Researcher: The target is a TIGR01244 family phosphatase from Parahaliea mediterranea.

Target sequence: MNIVELAPGVGASEQIDPRDMPAIAAAGYKVVLNNRPDGEVPGQPGSAEIAAAAAAHGLEYRYLPVTAMNFPGAALADVAAAFDGDGPVLAYCRSGTRSTNLWVVSRPAGERADARERARQLGYDLSMADRLLAGH

Starting minibinder: QKYSNEEIEEVMRQLNESEERLKRFLKFVAKKLGTKKTYRQLHSSVESNPEEYVDEVKEFLKLIKKESQ

Modelled complex:
């Protein structure tokens, strides 16, 4: 499991496993945000399984699934609340890309350019965020 | 758009039959395009822009089917 720090208290990750929860908790995360819809690949740990593992380690769990086809998949206010809640957040999807794009679009408007550049430097494609924001 | 959403989704579903298949695809397409992208950058591009990779996925799937014969 590799966690990429997007900002203080905000991590992005590829798909996690329930067995990763001790390490996620030890790294100081308090919230697990799952942005990957159940059933994308066979053997994918489902939302219920991850939620149970998070609860067993005292972590809050949130499920805001999204695809490139329905981005952002939820109201931006709900996305922002998930990232800006009480405590450090680890957000994940398949590659971390969807989670990172959600983080960028959820920033206050004056902060988005810096967030986008940070994410780009970390190796993420920001096309989903760009398409959404261009439509405004 | 060259492909319908249903066609894009079906092709990506086949690619996503396993995490190992996706990893093999990313290596395949990196060689094919001669890309300077890192693994993370390429994975991220494919995830963000699936419609742009449909031809490469179809070619890859054809090649791995041929390997199994």
């Amino acid at each position: 499991m590799n966690i990429v720090e997007l900002a203080p208290g905000v991590g992005a990750s590829e798909q996690i496993d329930p067995r990763d929860m001790p390490a996620i908790a030890a790294a100081g995360y308090k919230v697990v945000l799952n942005n990957r819809p159940d059933g994308e690949v066979p053997g994918q740990p489902g939302s219920a399984e991850i939620a149970a593992a998070a609860a067993a380690h005292g972590l809050e769990y949130r499920y805001l699934p999204v695809t490139a086809m329905n981005f952002p998949g939820a109201a931006l206010a709900d996305v922002a609340a998930a990232f800006d809640g009480d405590g450090p957040v680890l957000a994940y999807c398949r590659s971390g890309t969807r989670s990172t794009n959600l983080w960028v679009v959820s920033r206050p408007a004056g902060e988005r350019a810096d967030a986008r550049e940070r994410a780009r430097q970390l190796g993420y494609d920001l096309s989903m965020a760009d398409r959404l924001l261009a439509g405004h | 758009q060259k492909y319908s959403n249903e066609e894009i989704e079906e092709v990506m579903r086949q690619l996503n039959e396993s995490e190992e298949r996706l990893k093999r695809f990313l290596k395949f397409v990196a060689k094919k395009l001669g890309t300077k992208k890192t693994y993370r950058q390429l994975h991220s591009s494919v995830e963000s822009n699936p419609e742009e990779y449909v031809d490469e996925v179809k070619e890859f799937l054809k090649l791995i089917k041929k390997e199994s014969q």

Modeller: All structures and binding effects here are model predictions, and experiments might show something different.

Researcher: What happens with Glu19Asp, Leu22Ala, Lys27Glu and His43Tyr in the binder?

Modeller: The modelled interface deteriorates sharply, and no reliable binding pose emerges. Originally, Glu19 forms a salt bridge with target Arg36, while Leu22 and His43 rest against target Arg94 and Ser95 respectively; Lys27 has no consistent partner. Shortening two contacting side chains may matter, but no single replacement can be blamed.

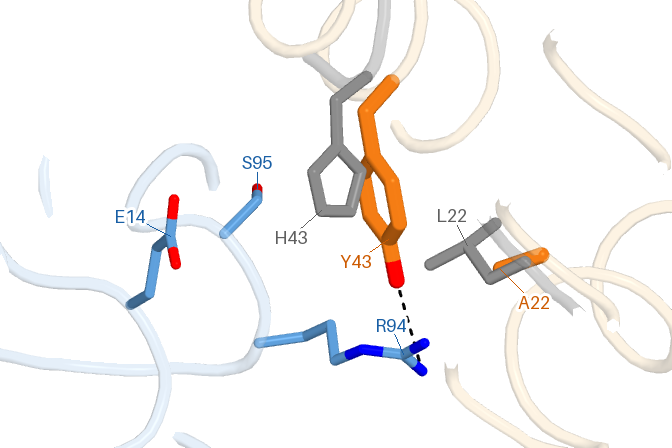
His43Tyr and Leu22Ala, with old side chains in gray, new ones in orange, and target Glu14, Arg94 and Ser95 in blue. Dashes in these pictures mark polar contacts in a single prediction; the discussion ignores those that don't recur across predictions.

Researcher: What about Glu9Ala, Leu22Pro, Arg40Gln and Glu47Gln?

Modeller: Again the modelled interface deteriorates greatly, leaving the binder's placement uncertain. Glu9 only grazes target Met69, but Arg40 hydrogen-bonds to the target's Leu122 backbone and Glu47 pairs with target Arg98. Neutralizing Glu47 or putting proline inside the second helix could each contribute.

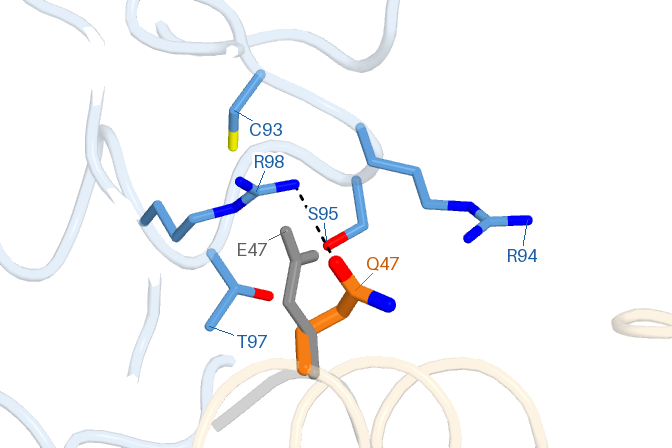
Glu47Gln beside target Cys93, Arg94, Ser95, Thr97 and Arg98.

Researcher: And Gln41Phe, in the binder's third helix?

Modeller: The modelled interface deteriorates. Glutamine lies against target Gly123; phenylalanine reaches target Tyr124 and Asp125 and makes a backbone hydrogen bond with Gly123. However, binder Ser48 loses its bond to the Asp125 backbone, so accommodating the ring may disturb its neighbours.

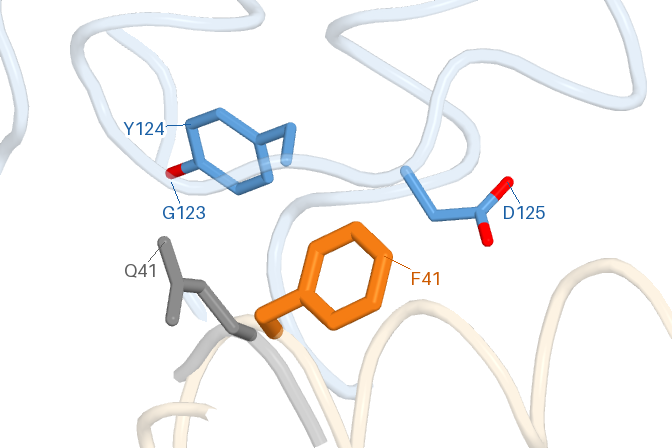
Gln41Phe with target Gly123, Tyr124 and Asp125.

Researcher: How does Arg40Trp, next door, fare?

Modeller: It improves the modelled interface and becomes the running best. Arginine bonds to the target's Leu122 backbone and lies along Gly123 and Tyr124, whereas tryptophan only brushes Gly123. These contacts do not explain the gain.

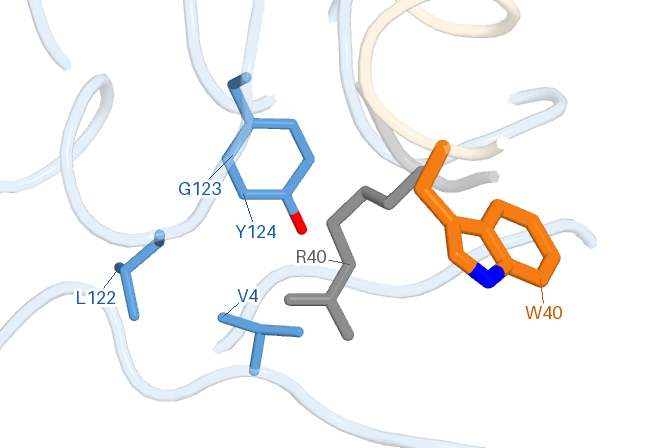
Arg40Trp with target Val4, Leu122, Gly123 and Tyr124.

Researcher: With Trp40 kept, what does Glu47Leu do?

Modeller: The modelled interface deteriorates severely, with no dependable pose. From the third helix, Glu47 hydrogen-bonds to target Ser95 and forms a salt bridge with target Arg98. Leucine can do neither, which suggests this polar, positive patch needs the carboxylate.

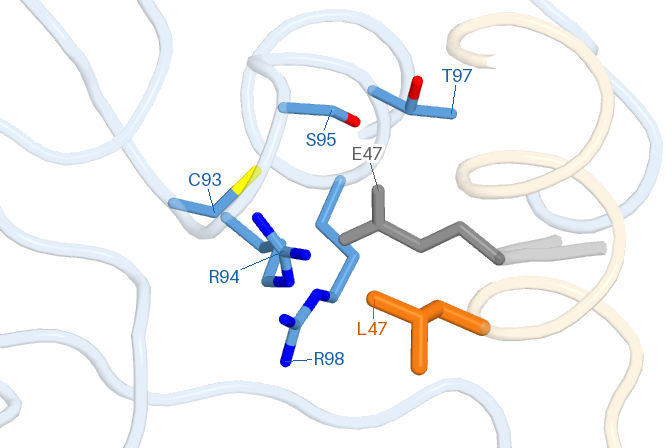
Glu47Leu with target Cys93, Arg94, Ser95, Thr97 and Arg98.

Researcher: And Ser48Val, one position along?

Modeller: This also brings a large deterioration, and the binder cannot be placed with confidence. Ser48 nestles against target Asp125 and Met128, hydrogen-bonding to the Asp125 backbone and, through its own backbone, to target Arg131. Valine removes the hydroxyl and adds a branch where space is probably tight.

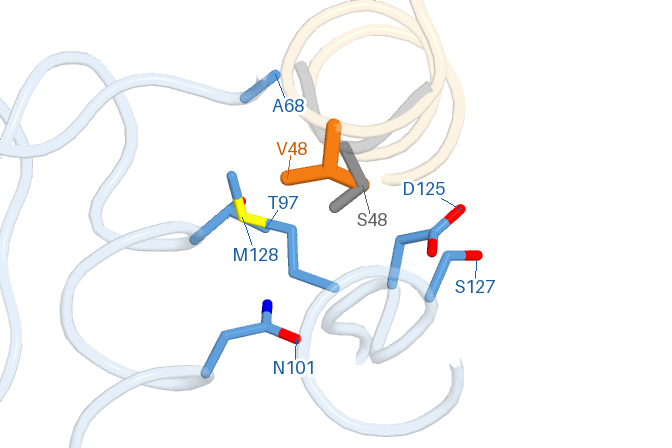
Ser48Val among target residues including Thr97, Asp125 and Met128.

Researcher: What comes of Leu22Tyr, in the second helix?

Modeller: The modelled interface improves, so Tyr22 joins Trp40 in the running best. Leucine by now scarcely reaches target Arg94, while tyrosine lies against it, plausibly because an aromatic ring suits arginine's flat, charged end. Binder Asn16 and Glu19 also gain contact with target Val41, and Glu19 regains its salt bridge with target Arg36.

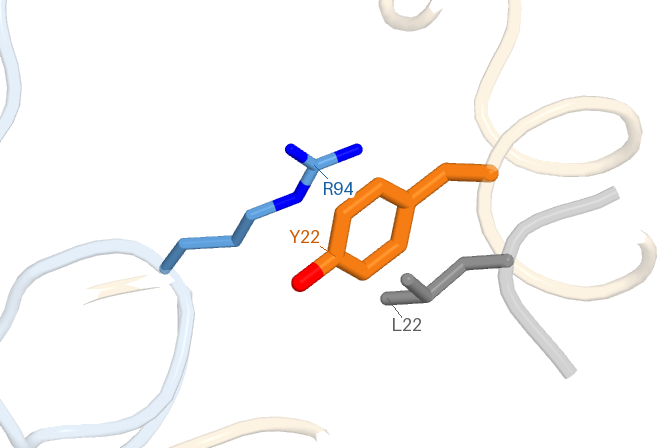
Leu22Tyr beside target Arg94.

Researcher: Suppose a candidate combines Glu9Phe, Glu17Trp, Trp40Asn and Ser48Leu.

Modeller: Then the modelled interface deteriorates greatly. The new rings in the first helix find little to touch. Asn40 bonds to the target's Leu122 backbone but gives up tryptophan's packing, which now involves target Ser95 and Tyr124. Leu48 still touches target Asp125 and Met128, without serine's hydrogen bonds. That echoes the valine result, though the effects cannot be separated.

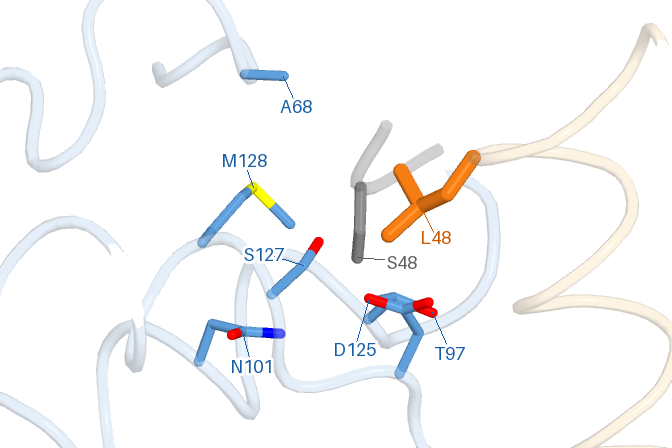
Ser48Leu among target residues including Thr97, Asp125 and Met128.

Researcher: What about Glu51Tyr, in the fourth helix?

Modeller: The modelled interface deteriorates. A salt bridge with target Arg131 gives way to a hydrogen bond and packing, and binder Trp40 loses contact with target Tyr124. Either change might account for the decline.

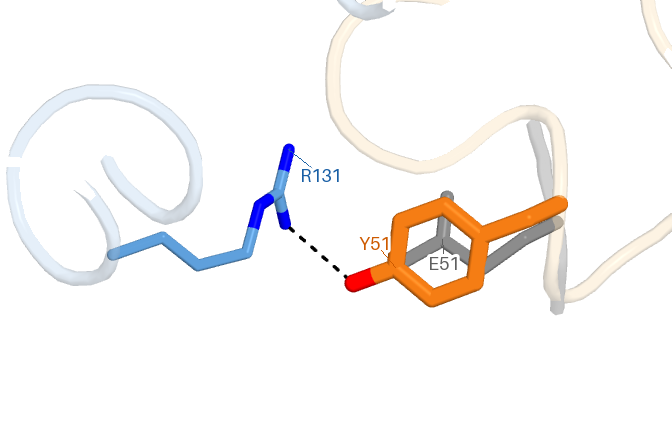
Glu51Tyr beside target Arg131.

Researcher: How do Asn16Met, Glu17His, Tyr22Glu and His43Ile fare together?

Modeller: The modelled interface holds about level, and the running best stays. Glu22 trades ring packing for a salt bridge with target Arg94, and His17 settles against target Pro42. Meanwhile, Met16 lacks asparagine's hydrogen bond to Arg94, Ile43 loses most of histidine's contact, and binder Glu19 loses its salt bridges. Gains and losses may cancel.

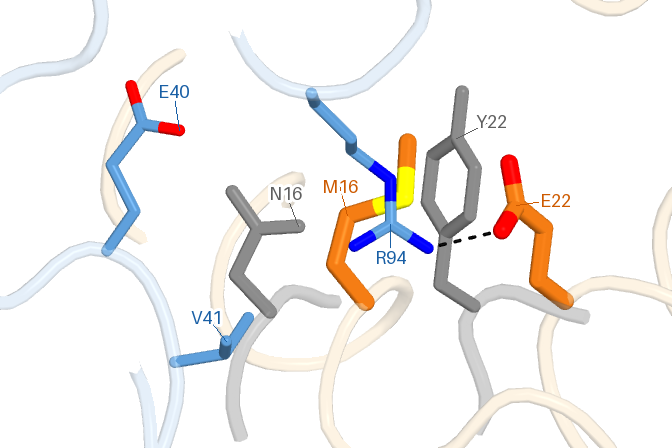
Asn16Met and Tyr22Glu with target Glu40, Val41 and Arg94.

Researcher: What does Glu47Lys do?

Modeller: It makes the modelled interface deteriorate sharply, leaving no trustworthy pose. In the running best, Glu47 forms salt bridges with target Arg94 and Arg98. Lysine would bring positive charge to both, and together with the leucine result this points to a need for an acid.

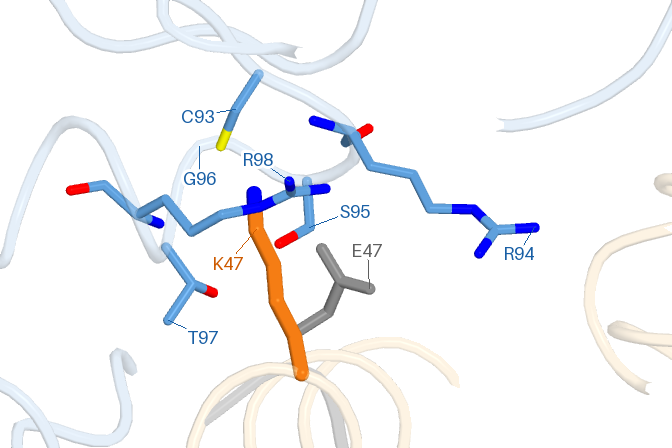
Glu47Lys laid onto the earlier design's pose, near target Arg94, Ser95 and Arg98.

Researcher: And Ser48Asp?

Modeller: The modelled interface deteriorates severely. Aspartate hydrogen-bonds to the backbone of target Leu126 and Ser127, but loses serine's bonds to target Asp125 and puts a like charge beside it. Repulsion is plausible here; across valine, leucine and aspartate, the shared problem seems to be losing a small, neutral hydrogen-bond donor.

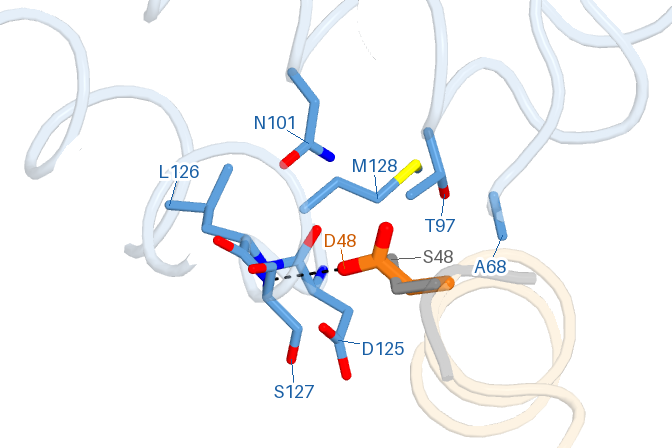
Ser48Asp among target residues including Asp125, Leu126, Ser127 and Met128.

Researcher: What follows from Pro50Tyr, at the start of the fourth helix?

Modeller: The modelled interface deteriorates. Proline rests on target Ala68, whereas tyrosine merely skims target Arg94. Binder Ile8 loses contact with target Met69, and binder Glu51 its salt bridge with target Arg131. The compact proline may help set the surrounding geometry.

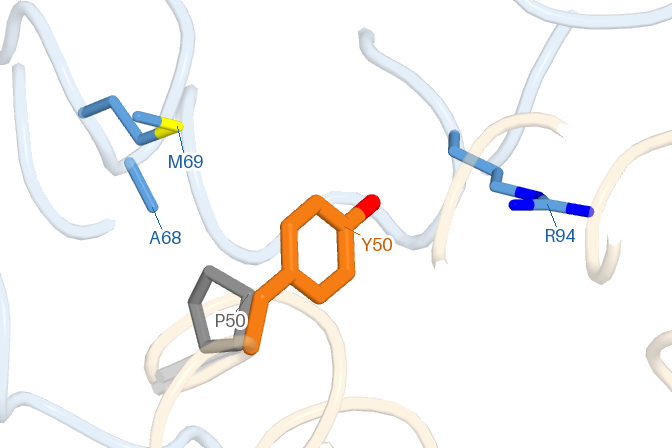
Pro50Tyr with target Ala68, Met69 and Arg94.

Researcher: How about Asn5Asp, Glu17Gln, Ser45Asn and Glu51Phe?

Modeller: The modelled interface improves, and all four enter the running best. Asn45 hydrogen-bonds to target Asp125, which serine hardly reached, although binder Ser48 and Asn49 give up bonds to that residue's backbone or side chain. Phe51 lies against target Arg131, so the salt bridge there appears dispensable. Asp5 keeps the contact with target Met69, and Gln17 still only grazes target Pro42. No replacement earns the credit alone, especially as tyrosine at position 51 was unfavourable.

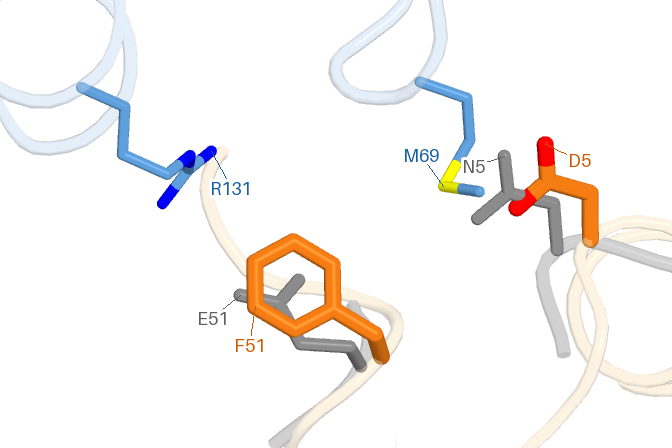
Glu51Phe and Asn5Asp with target Met69 and Arg131.

Researcher: From there, what do Asn16Tyr, Asn45Tyr, Asn49Gln and Pro50Leu do?

Modeller: The modelled interface deteriorates greatly, and no reliable pose remains. The replaced asparagines all hydrogen-bond to the target: Asn16 to Arg94, Asn45 to Asp125, and the loop residue Asn49 to Ser127 and Arg131. Larger side chains may disrupt these bonds, and losing Pro50 could add to the damage.

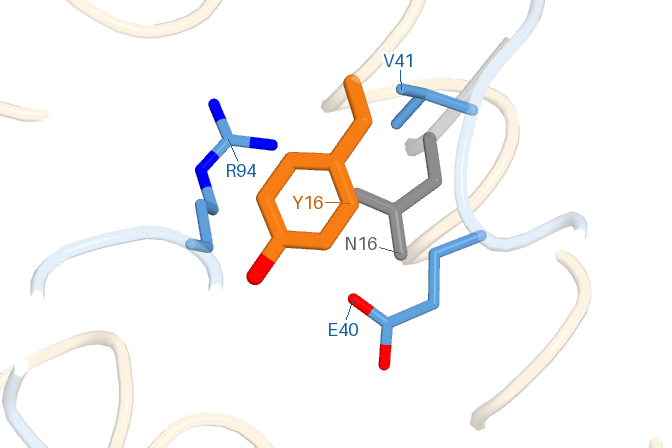
Asn16Tyr with target Glu40, Val41 and Arg94.

Researcher: And Asn16Asp, in the first helix?

Modeller: With this candidate the modelled interface deteriorates. Aspartate keeps the contact with target Val41 and turns the hydrogen bond with target Arg94 into a salt bridge. That looks favourable, so the contacts leave the decline unexplained.

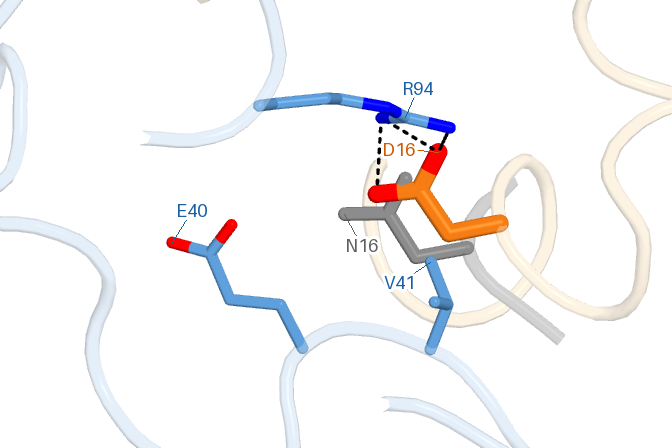
Asn16Asp with target Glu40, Val41 and Arg94.

Researcher: Which design is best overall?

Modeller: The one carrying Asn5Asp, Glu17Gln, Leu22Tyr, Arg40Trp, Ser45Asn and Glu51Phe. Its modelled interface improves greatly on the start and is predicted with confidence.

Final sequence: QKYSDEEIEEVMRQLNQSEERYKRFLKFVAKKLGTKKTYWQLHSNVESNPFEYVDEVKEFLKLIKKESQ

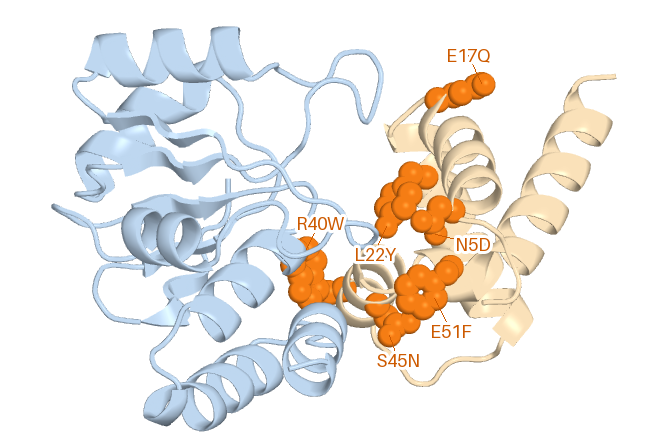
The whole final complex, with the target pale blue, the binder pale orange and side chains that differ from the start as orange spheres.

Researcher: What does this target want from a binder?

Modeller: The predictions favour a third helix with glutamate at 47, facing target Arg94 and Arg98, and a small serine at 48, beside target Asp125. They also favour aromatic side chains at 22 and 40: tyrosine against target Arg94, and tryptophan, which ends up among target Glu14, Ser95, Gly123 and Tyr124. Neutral polar binder residues Asn16, Ser44, Asn45 and Asn49 supply hydrogen bonds, while Pro50 rests on target Ala68. Asn45 and Phe51 are supported only as part of a group.

They disfavour leucine or lysine at binder position 47, bulk or negative charge at 48, phenylalanine at 41, tyrosine at 50 or 51, and aspartate at 16. An added contact, even a salt bridge, does not by itself mean better predicted binding.